The nanobody covered a surface made largely of loops, bordered by a strand and short helices, where aliphatic and aromatic side chains lay among charged ones. This surface belonged to a DSP-PTPase phosphatase fused to an NAD+ kinase domain-containing protein from Pseudomonadota, possibly represented here by a single domain.

Target sequence: MGDPIDIPNWYRLDDQLTTSGQPSGEQLAAIAALGVRDVINLALHDHPRALPDEAATVAALGMRYIHIPVVFDAPTTADFERFCAAMADRGTRPVHVHCIVNARVSAFLYRYRREVLGWDEAQARPALDAIWRPGGVWARFIGDTARAELPHQMMATPPQT

Starting nanobody: QVQLVESGGGLVQPGGSLRLSCAASGSDFEYSSFGWYRQAPGKQRELVAHINRVGQGNYADSVKGRFTISRDNAKNTVYLQMNSLKPEDTAVYYCNESRLSFGGGSDDGELIYISWGQGTQVTVSS

Predicted structure:
């Protein structure tokens, strides 16, 4: 059984932790087939690309659904604390964490690995860099004050020169 | 405008190998992810391998263990090494560049598919 690589920005962090943008119902079935038991969704349910009735779909596939709606322009410490609690509660159960394009998720996992798991920069950075270079509020969220002054998440227009 | 040029296709016997190349002519290579897709006559185009910006490759089940995707950022080139080729691998292979965009809206980022190459034919004769 292979990873569903056609899900937007699919990124496997380890045998127990996978991430992506928004899966379809069929793609959630593929995620369940990998042995995933918990699904954490950081996106808003009203986003145009969100899967309607995702909680019901996830439950029908035998997985637990945890929804932590993170407003893209305003991630909060409370959002992060809920995420950390969900990650702790899973124990050893395989978890899939997603949002719309993996931007929120990659930033949350970077912060989690740095602040909760104590990973150094070289260990934590690659999964974030694979997705984007956060600026603005997201740079502040992950503790990157040098990039907090950048006006437009540098990912959207990489060659500035 | 990024241009993608695929090469390395050809005729090969079953069990043989080919190495496809996808040369990108833009300055944004390091910020992009790349996918190799294939389309056989009468079939839908399918993703066979994907490589992200940090060099992690992912593979469709049908090619896992036989194909390897890689990238050389210094040469702005993505490769697909295809080993143990089967007649079922016969198709036109396309390279695609994608990246995350946060254009003008207040919405979440979007994954956009920037460029497609012209394709290169791979034929595995039985």
């Amino acid at each position: 059984m292979g990873d569903p690589i056609d899900i937007p920005n699919w990124y496997r962090l380890d045998d127990q932790l996978t991430t992506s943008g928004q899966p379809s119902g069929e793609q959630l079935a593929a995620i369940a087939a990998l042995g995933v038991r918990d699904v954490i969704n950081l996106a808003l349910h009203d986003h145009p690309r969100a899967l309607p009735d995702e909680a019901a779909t996830v439950a029908a596939l035998g997985m637990r659904y945890i929804h932590i709606p993170v407003v893209f322009d305003a991630p909060t410490t409370a959002d992060f604390e809920r995420f950390c609690a969900a990650m702790a509660d899973r124990g050893t159960r395989p978890v899939h964490v997603h949002c719309i394009v993996n931007a929120r998720v990659s930033a949350f996992l970077y912060r989690y690995r740095r602040e909760v798991l104590g990973w150094d920069e070289a260990q934590a950075r690659p999964a974030l860099d694979a997705i984007w270079r956060p600026g603005g509020v997201w740079a502040r969220f992950i503790g990157d004050t040098a990039r907090a002054e950048l006006p437009h998440q540098m990912m959207a227009t990489p060659p500035q020169t | 405008q990024v241009q993608l040029v695929e090469s390395g296709g050809g005729l090969v016997q079953p069990g043989g190998s080919l190495r496809l190349s996808c040369a990108a002519s833009g300055s944004d290579f390091e910020y992009s992810s790349f996918g190799w897709y294939r389309q056989a006559p009468g079939k839908q185009r399918e993703l066979v391998a994907h490589i992200n910006r940090v060099g992690q490759g992912n593979y469709a089940d049908s090619v896992k263990g036989r194909f390897t995707i890689s990238r050389d950022n210094a040469k702005n080139t993505v490769y697909l090494q295809m080993n143990s080729l089967k007649p079922e691998d016969t198709a036109v292979y396309y390279c695609n560049e994608s990246r995350l965009s946060f254009g003008g809206g207040s919405d979440d980022g979007e994954l956009i598919y920037i460029s497609w190459g012209q394709g290169t034919q791979v034929t595995v004769s039985s």

All structures and effects described here were computed for the binding interface, and none was measured. Residues are numbered sequentially along each chain, not by an antibody scheme.

At the start, the binder's CDR3 laid L100 against target V101, I131 and W132, and F102 against target F72, W132 and Q153. Binder D108 formed a salt bridge with target R104 and a hydrogen bond with H47, while CDR2 reached target I5, Y11, D129 and A130. Each mutant was built on, and compared with, the best so far, called the working design. All mutations were in the binder.

## Position 110

E110W was strongly disfavored by the calculation. The glutamate had only grazed target R49 and V101, yet with tryptophan no reliable pose emerged. The indole may have been too bulky, or a negative charge near R49 may have mattered.

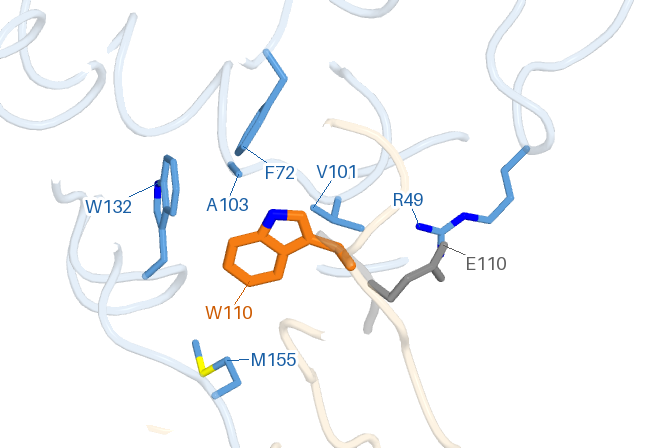
E110W near target R49, V101 and W132, with the old side chain gray, the new one orange and target residues blue. The close-ups each come from a single predicted structure, whose polar contacts are dashed; the discussion ignores those that don't recur across predictions.

## Positions 54, 102 and 108

Together, V54Q, F102Y and D108P were predicted to impair binding, and the pose became uncertain. Glutamine replaced a valine resting on target D129 and A130, tyrosine added a hydroxyl to the ring beside target W132, and proline removed the charge paired with target R104. Their effects could not be separated.

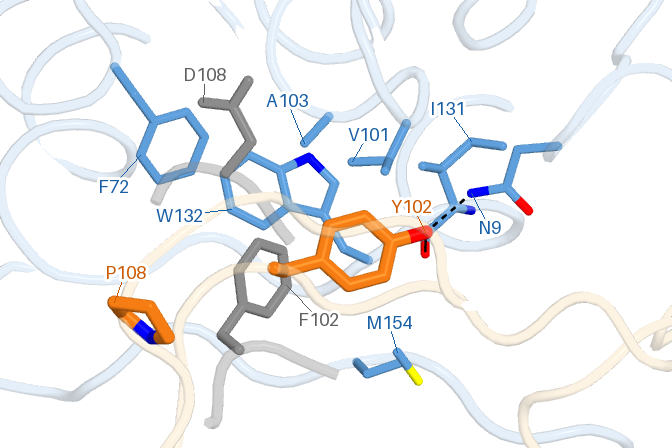
F102Y and D108P with target F72, V101 and W132.

## Position 56

With Q56R, the modelled interaction got much stronger. Glutamine had simply rested on target Y11. Arginine kept that contact and added hydrogen bonds to Y11 and the backbone of target R12, probably through its longer reach and several donor groups. Binder R53 also gained a hydrogen bond to target Q153. This mutant became the working design.

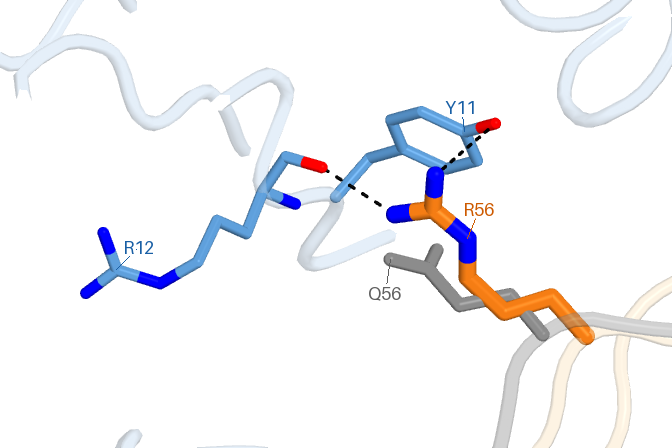
Q56R beside target Y11 and R12.

## Positions 58, 102 and 108

The combination of N58Y, F102V and D108S was predicted to destabilize the complex greatly. No dependable pose remained. Tyrosine enlarged a residue lying on target I5, valine removed the ring from among target F72, W132, H152 and Q153, and serine lacked the charge to pair with target R104. Any of these could have contributed.

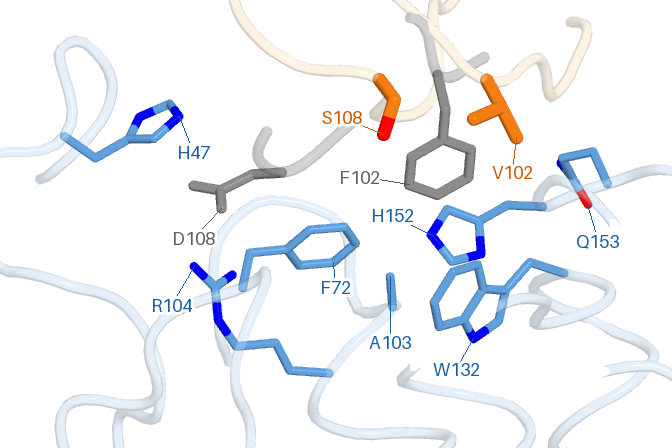
D108S and F102V laid onto the earlier pose, near target H47, F72, R104 and W132.

## Positions 31, 107 and 108

Y31M, D107E and D108N made the modelled interaction far weaker, leaving the nanobody without a clear placement. Binder Y31 had lain on target M155, and D107 had only brushed target F72. Asparagine preserved the shape of D108 but not its charge, so losing the salt bridge to target R104 was a plausible, unproven cause.

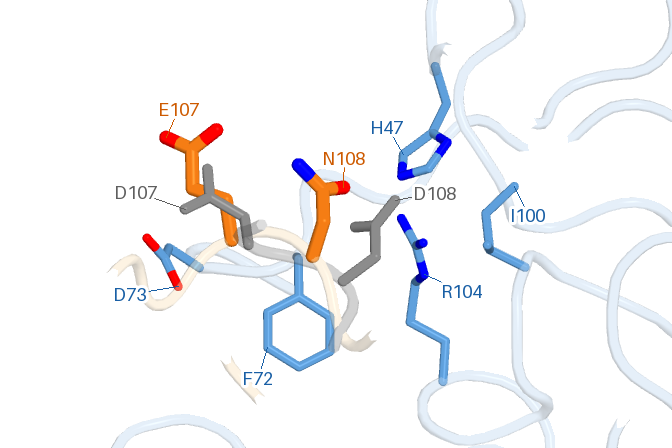
D108N and D107E near target H47, F72 and R104.

## Positions 59, 100 and 102

The calculation heavily disfavored Y59I with L100D and F102S, and settled on no pose. Binder Y59 had scarcely met target I5, but L100 and F102 had both leaned on target W132. Making both small and polar probably removed much of the hydrophobic contact there.

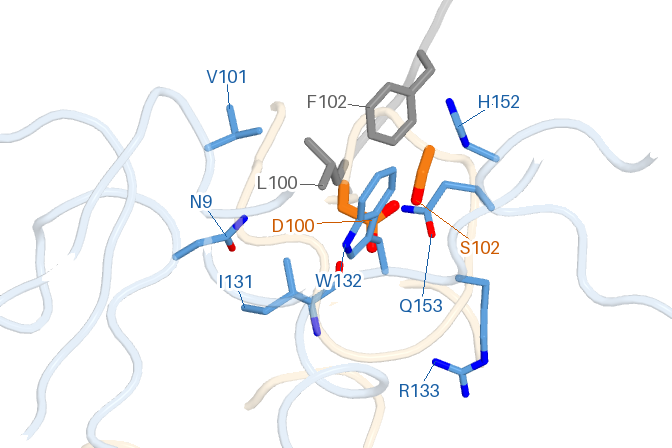
F102S and L100D laid onto the earlier pose, near target V101, W132 and Q153.

## Positions 52, 59 and 100

N52S, Y59F and L100W were predicted to impair binding severely, and the placement was unreliable. Binder N52 had been only marginally in contact with target Y11 and A130, as had Y59 with I5. Tryptophan stayed hydrophobic but may have overfilled the leucine's space beside target V101 and W132, although it was not tested alone.

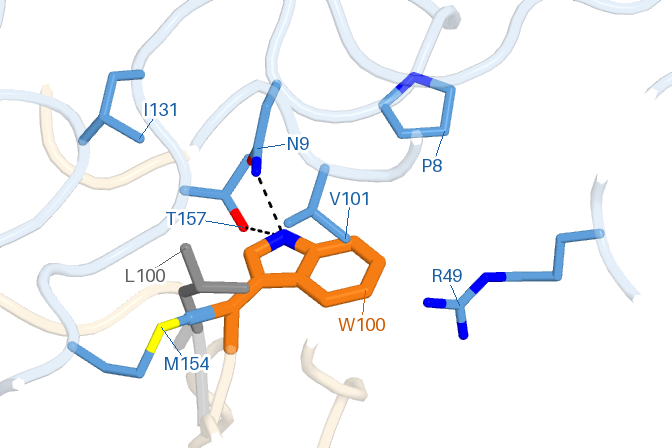
L100W among target P8, N9, V101 and I131.

## Position 102

F102S alone was predicted to destabilize the complex greatly. Phenylalanine had spanned target F72, W132, H152 and Q153, and with serine no credible pose was found. A small polar side chain apparently could not replace a broad nonpolar face among these mostly aromatic neighbours.

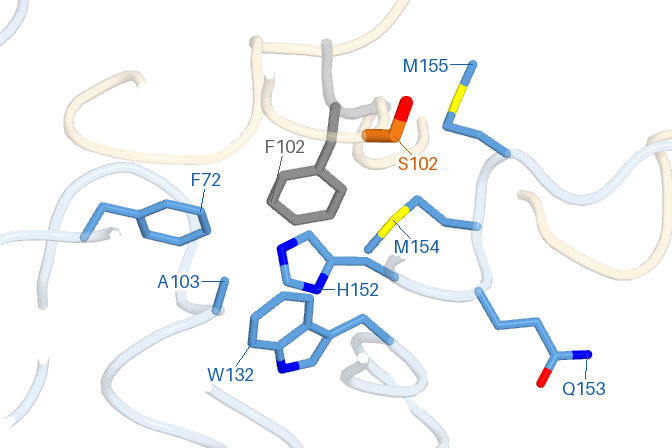
F102S with target F72, W132, H152 and Q153.

## Position 56 revisited

The modelled interaction got much weaker with R56P. Proline, which has no hydrogen bond donor, kept no lasting contact where arginine had bonded to target Y11 and R12. The change also reached further: binder V54 left target D129, and binder R53 and L100 lost their hydrogen bonds to target Q153, although R53 found the backbone of D129.

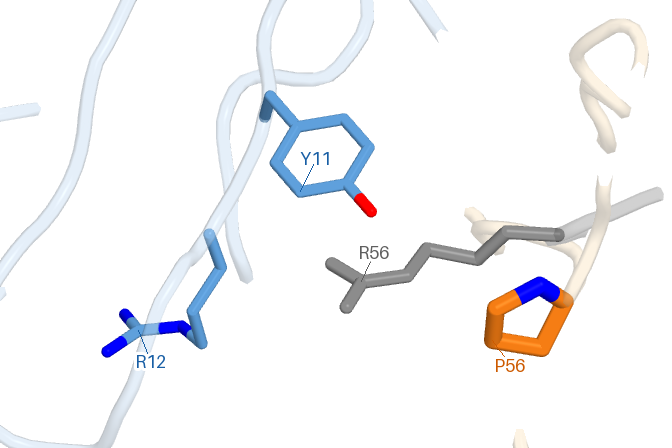
R56P beside target Y11 and R12.

## Positions 106, 107 and 113

S106D, D107S and Y113D were together predicted to improve binding. Serine 106 had merely skimmed target H47, whereas aspartate hydrogen-bonded to it and formed a salt bridge with target R49. Position 107 still only brushed target F72, position 113 made no persistent contact, and binder L111 gained contact with target N9. The new charge pair was the likeliest explanation, though no mutant isolated it. All three mutations entered the working design.

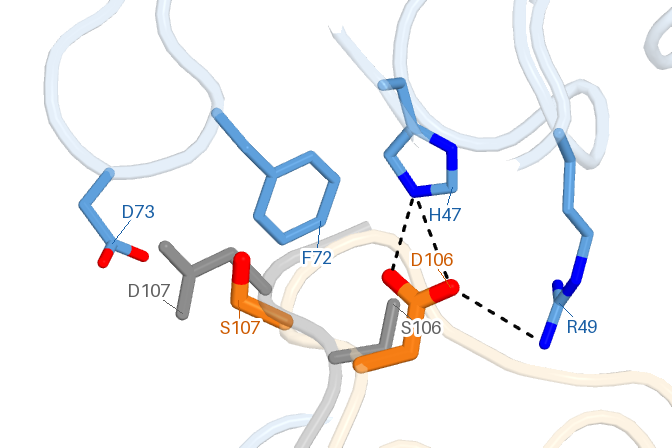
S106D and D107S near target H47, R49 and F72.

## Position 100

L100Y was strongly disfavored by the calculation. Leucine had fitted against target V101 and W132 while its backbone hydrogen-bonded to target Q153. Tyrosine gave no trustworthy pose, suggesting that a longer, rigid ring did not suit this space.

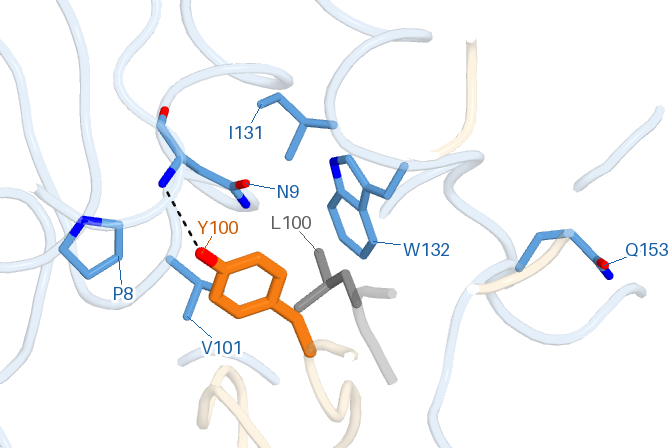
L100Y among target V101, I131, W132 and Q153.

## Positions 31, 59 and 102

With Y31W, Y59V and F102W, the modelled interaction got weaker. Binder W31 extended its contact from target M155 to R133 and M154, and position 59 stayed peripheral. Binder W102 kept target F72, W132 and H152 but lost A103 and Q153, and the backbone bond from binder L100 to Q153 disappeared. Those losses may have outweighed the broader contact in CDR1.

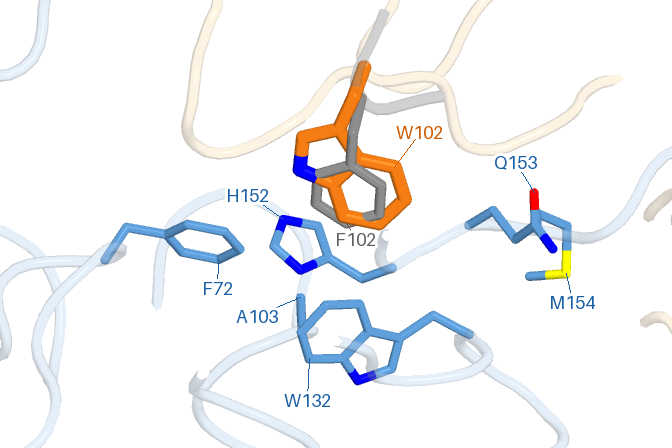
F102W with target F72, A103, W132, H152 and Q153.

## Position 100 revisited

L100R was predicted to impair binding severely. It put a long, charged side chain where leucine had met nonpolar target V101 and W132, and no convincing pose resulted. Together with the aspartate, tryptophan and tyrosine mutants, this suggested a site selective for both size and hydrophobicity.

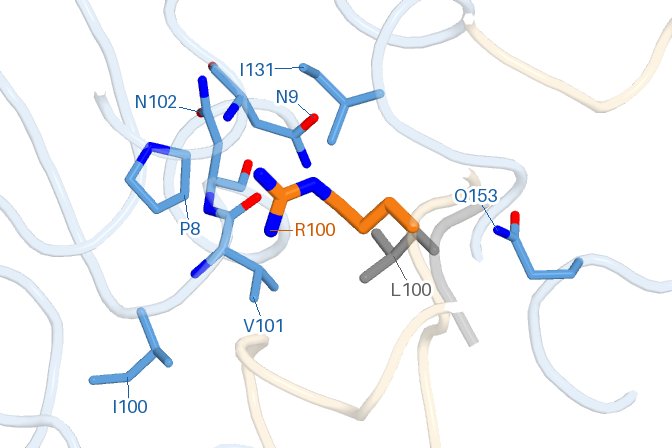
L100R laid onto the earlier pose, near target I100, V101, I131 and Q153.

## Positions 58, 59 and 110

N58Y, Y59V and E110W were predicted to destabilize the complex greatly, and the pose was again undetermined. The first two altered residues beside target I5, and the third removed the glutamate near target R49. E110W had been damaging alone in the starting design, so it may have been sufficient here.

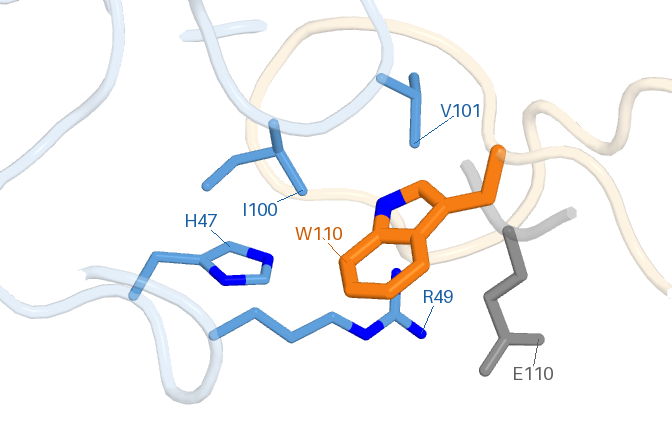
E110W laid onto the earlier pose, near target H47, R49 and V101.

## Positions 56, 102 and 111

R56F, F102L and L111Y made the modelled interaction far weaker. Binder F56 rested on target Y11 without arginine's hydrogen bonds. Binder L102 kept target W132 and H152 and reached M154, but gave up F72, A103 and Q153, while binder Y111 held target P8 and lost N9. The nanobody shifted, and the hydrogen bond from binder D106 to target H47 also broke. No single cause could be assigned.

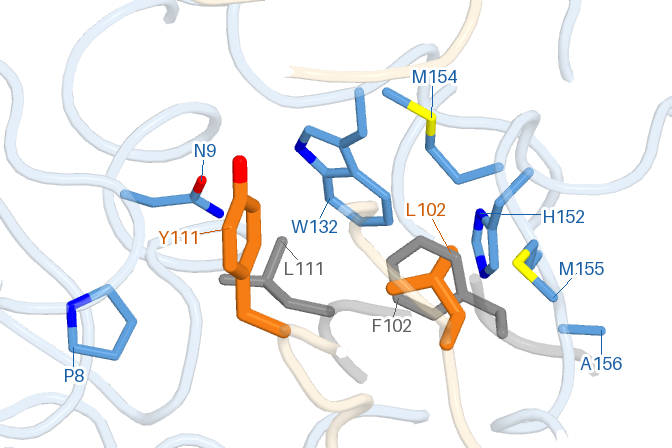
F102L and L111Y with target P8, N9, W132 and H152.

## Positions 56, 106 and 107

R56Q, D106S and S107D, which restored three starting residues, were strongly disfavored by the calculation. Glutamine lay on target Y11 without hydrogen bonding to it or R12, and serine 106 lost the bonds to target H47 and R49. Aspartate at 107 only grazed target F72, suggesting that the exact placement of the negative charge mattered.

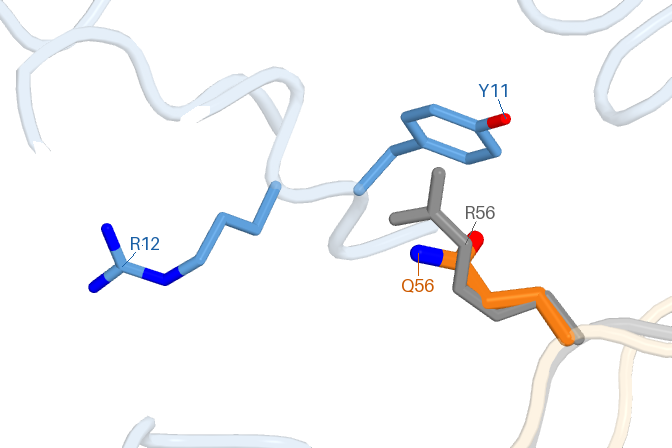
R56Q beside target Y11 and R12.

## Positions 31, 53 and 108

Y31R, R53H and D108G were predicted to impair binding greatly. Binder R53 had sat near the like charge of target R133, whereas histidine met target M154 and M155 and hydrogen-bonded to the M154 backbone. However, binder R31 lost target M155, and glycine gave up the salt bridge to target R104. The pose moved, and binder L100 and F102 both lost target Q153. New hydrogen bonds from binder N52 and N58 to the target's backbone apparently did not compensate.

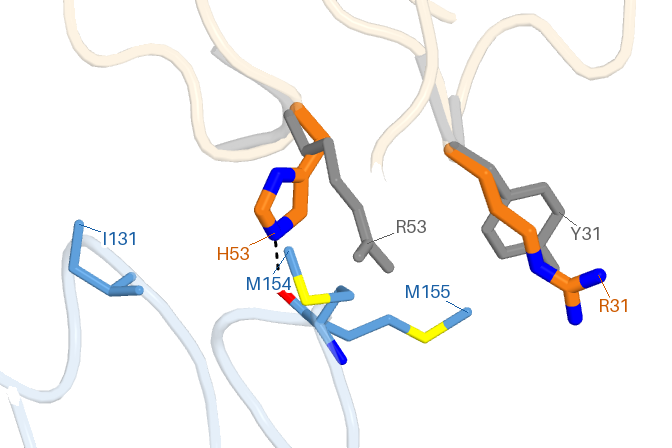
R53H and Y31R near target I131, M154 and M155, with the old binder laid onto the new pose.

## What the predictions favored

The best design carried Q56R, S106D, D107S and Y113D. It was predicted to bind far better than the starting nanobody, with a confidently modelled interface.

Final nanobody: QVQLVESGGGLVQPGGSLRLSCAASGSDFEYSSFGWYRQAPGKQRELVAHINRVGRGNYADSVKGRFTISRDNAKNTVYLQMNSLKPEDTAVYYCNESRLSFGGGDSDGELIDISWGQGTQVTVSS

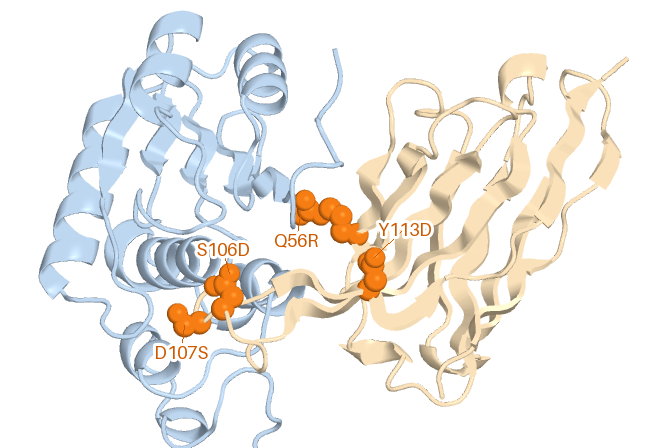
The final complex, with the target pale blue, the binder pale orange and side chains that differ from the start as orange spheres.

The predictions favored a hydrophobic centre with precisely placed polar groups around it. In the binder, that meant a medium-sized aliphatic side chain at 100, against target V101 and W132, and phenylalanine at 102, among target F72, W132, H152 and Q153. Position 56 was best served by arginine, long enough to lie on target Y11 and donate hydrogen bonds to it and the R12 backbone. Aspartates at binder 106 and 108 suited target R49 and R104 respectively, with H47 between the two contacts, although both positions were changed only in combination with others.

The calculations argued against aromatic or charged residues at binder 100, serine at 102, proline at 56 and tryptophan at 110, where even a light contact proved sensitive. Every mutant that removed the charge at 108 was also disfavored.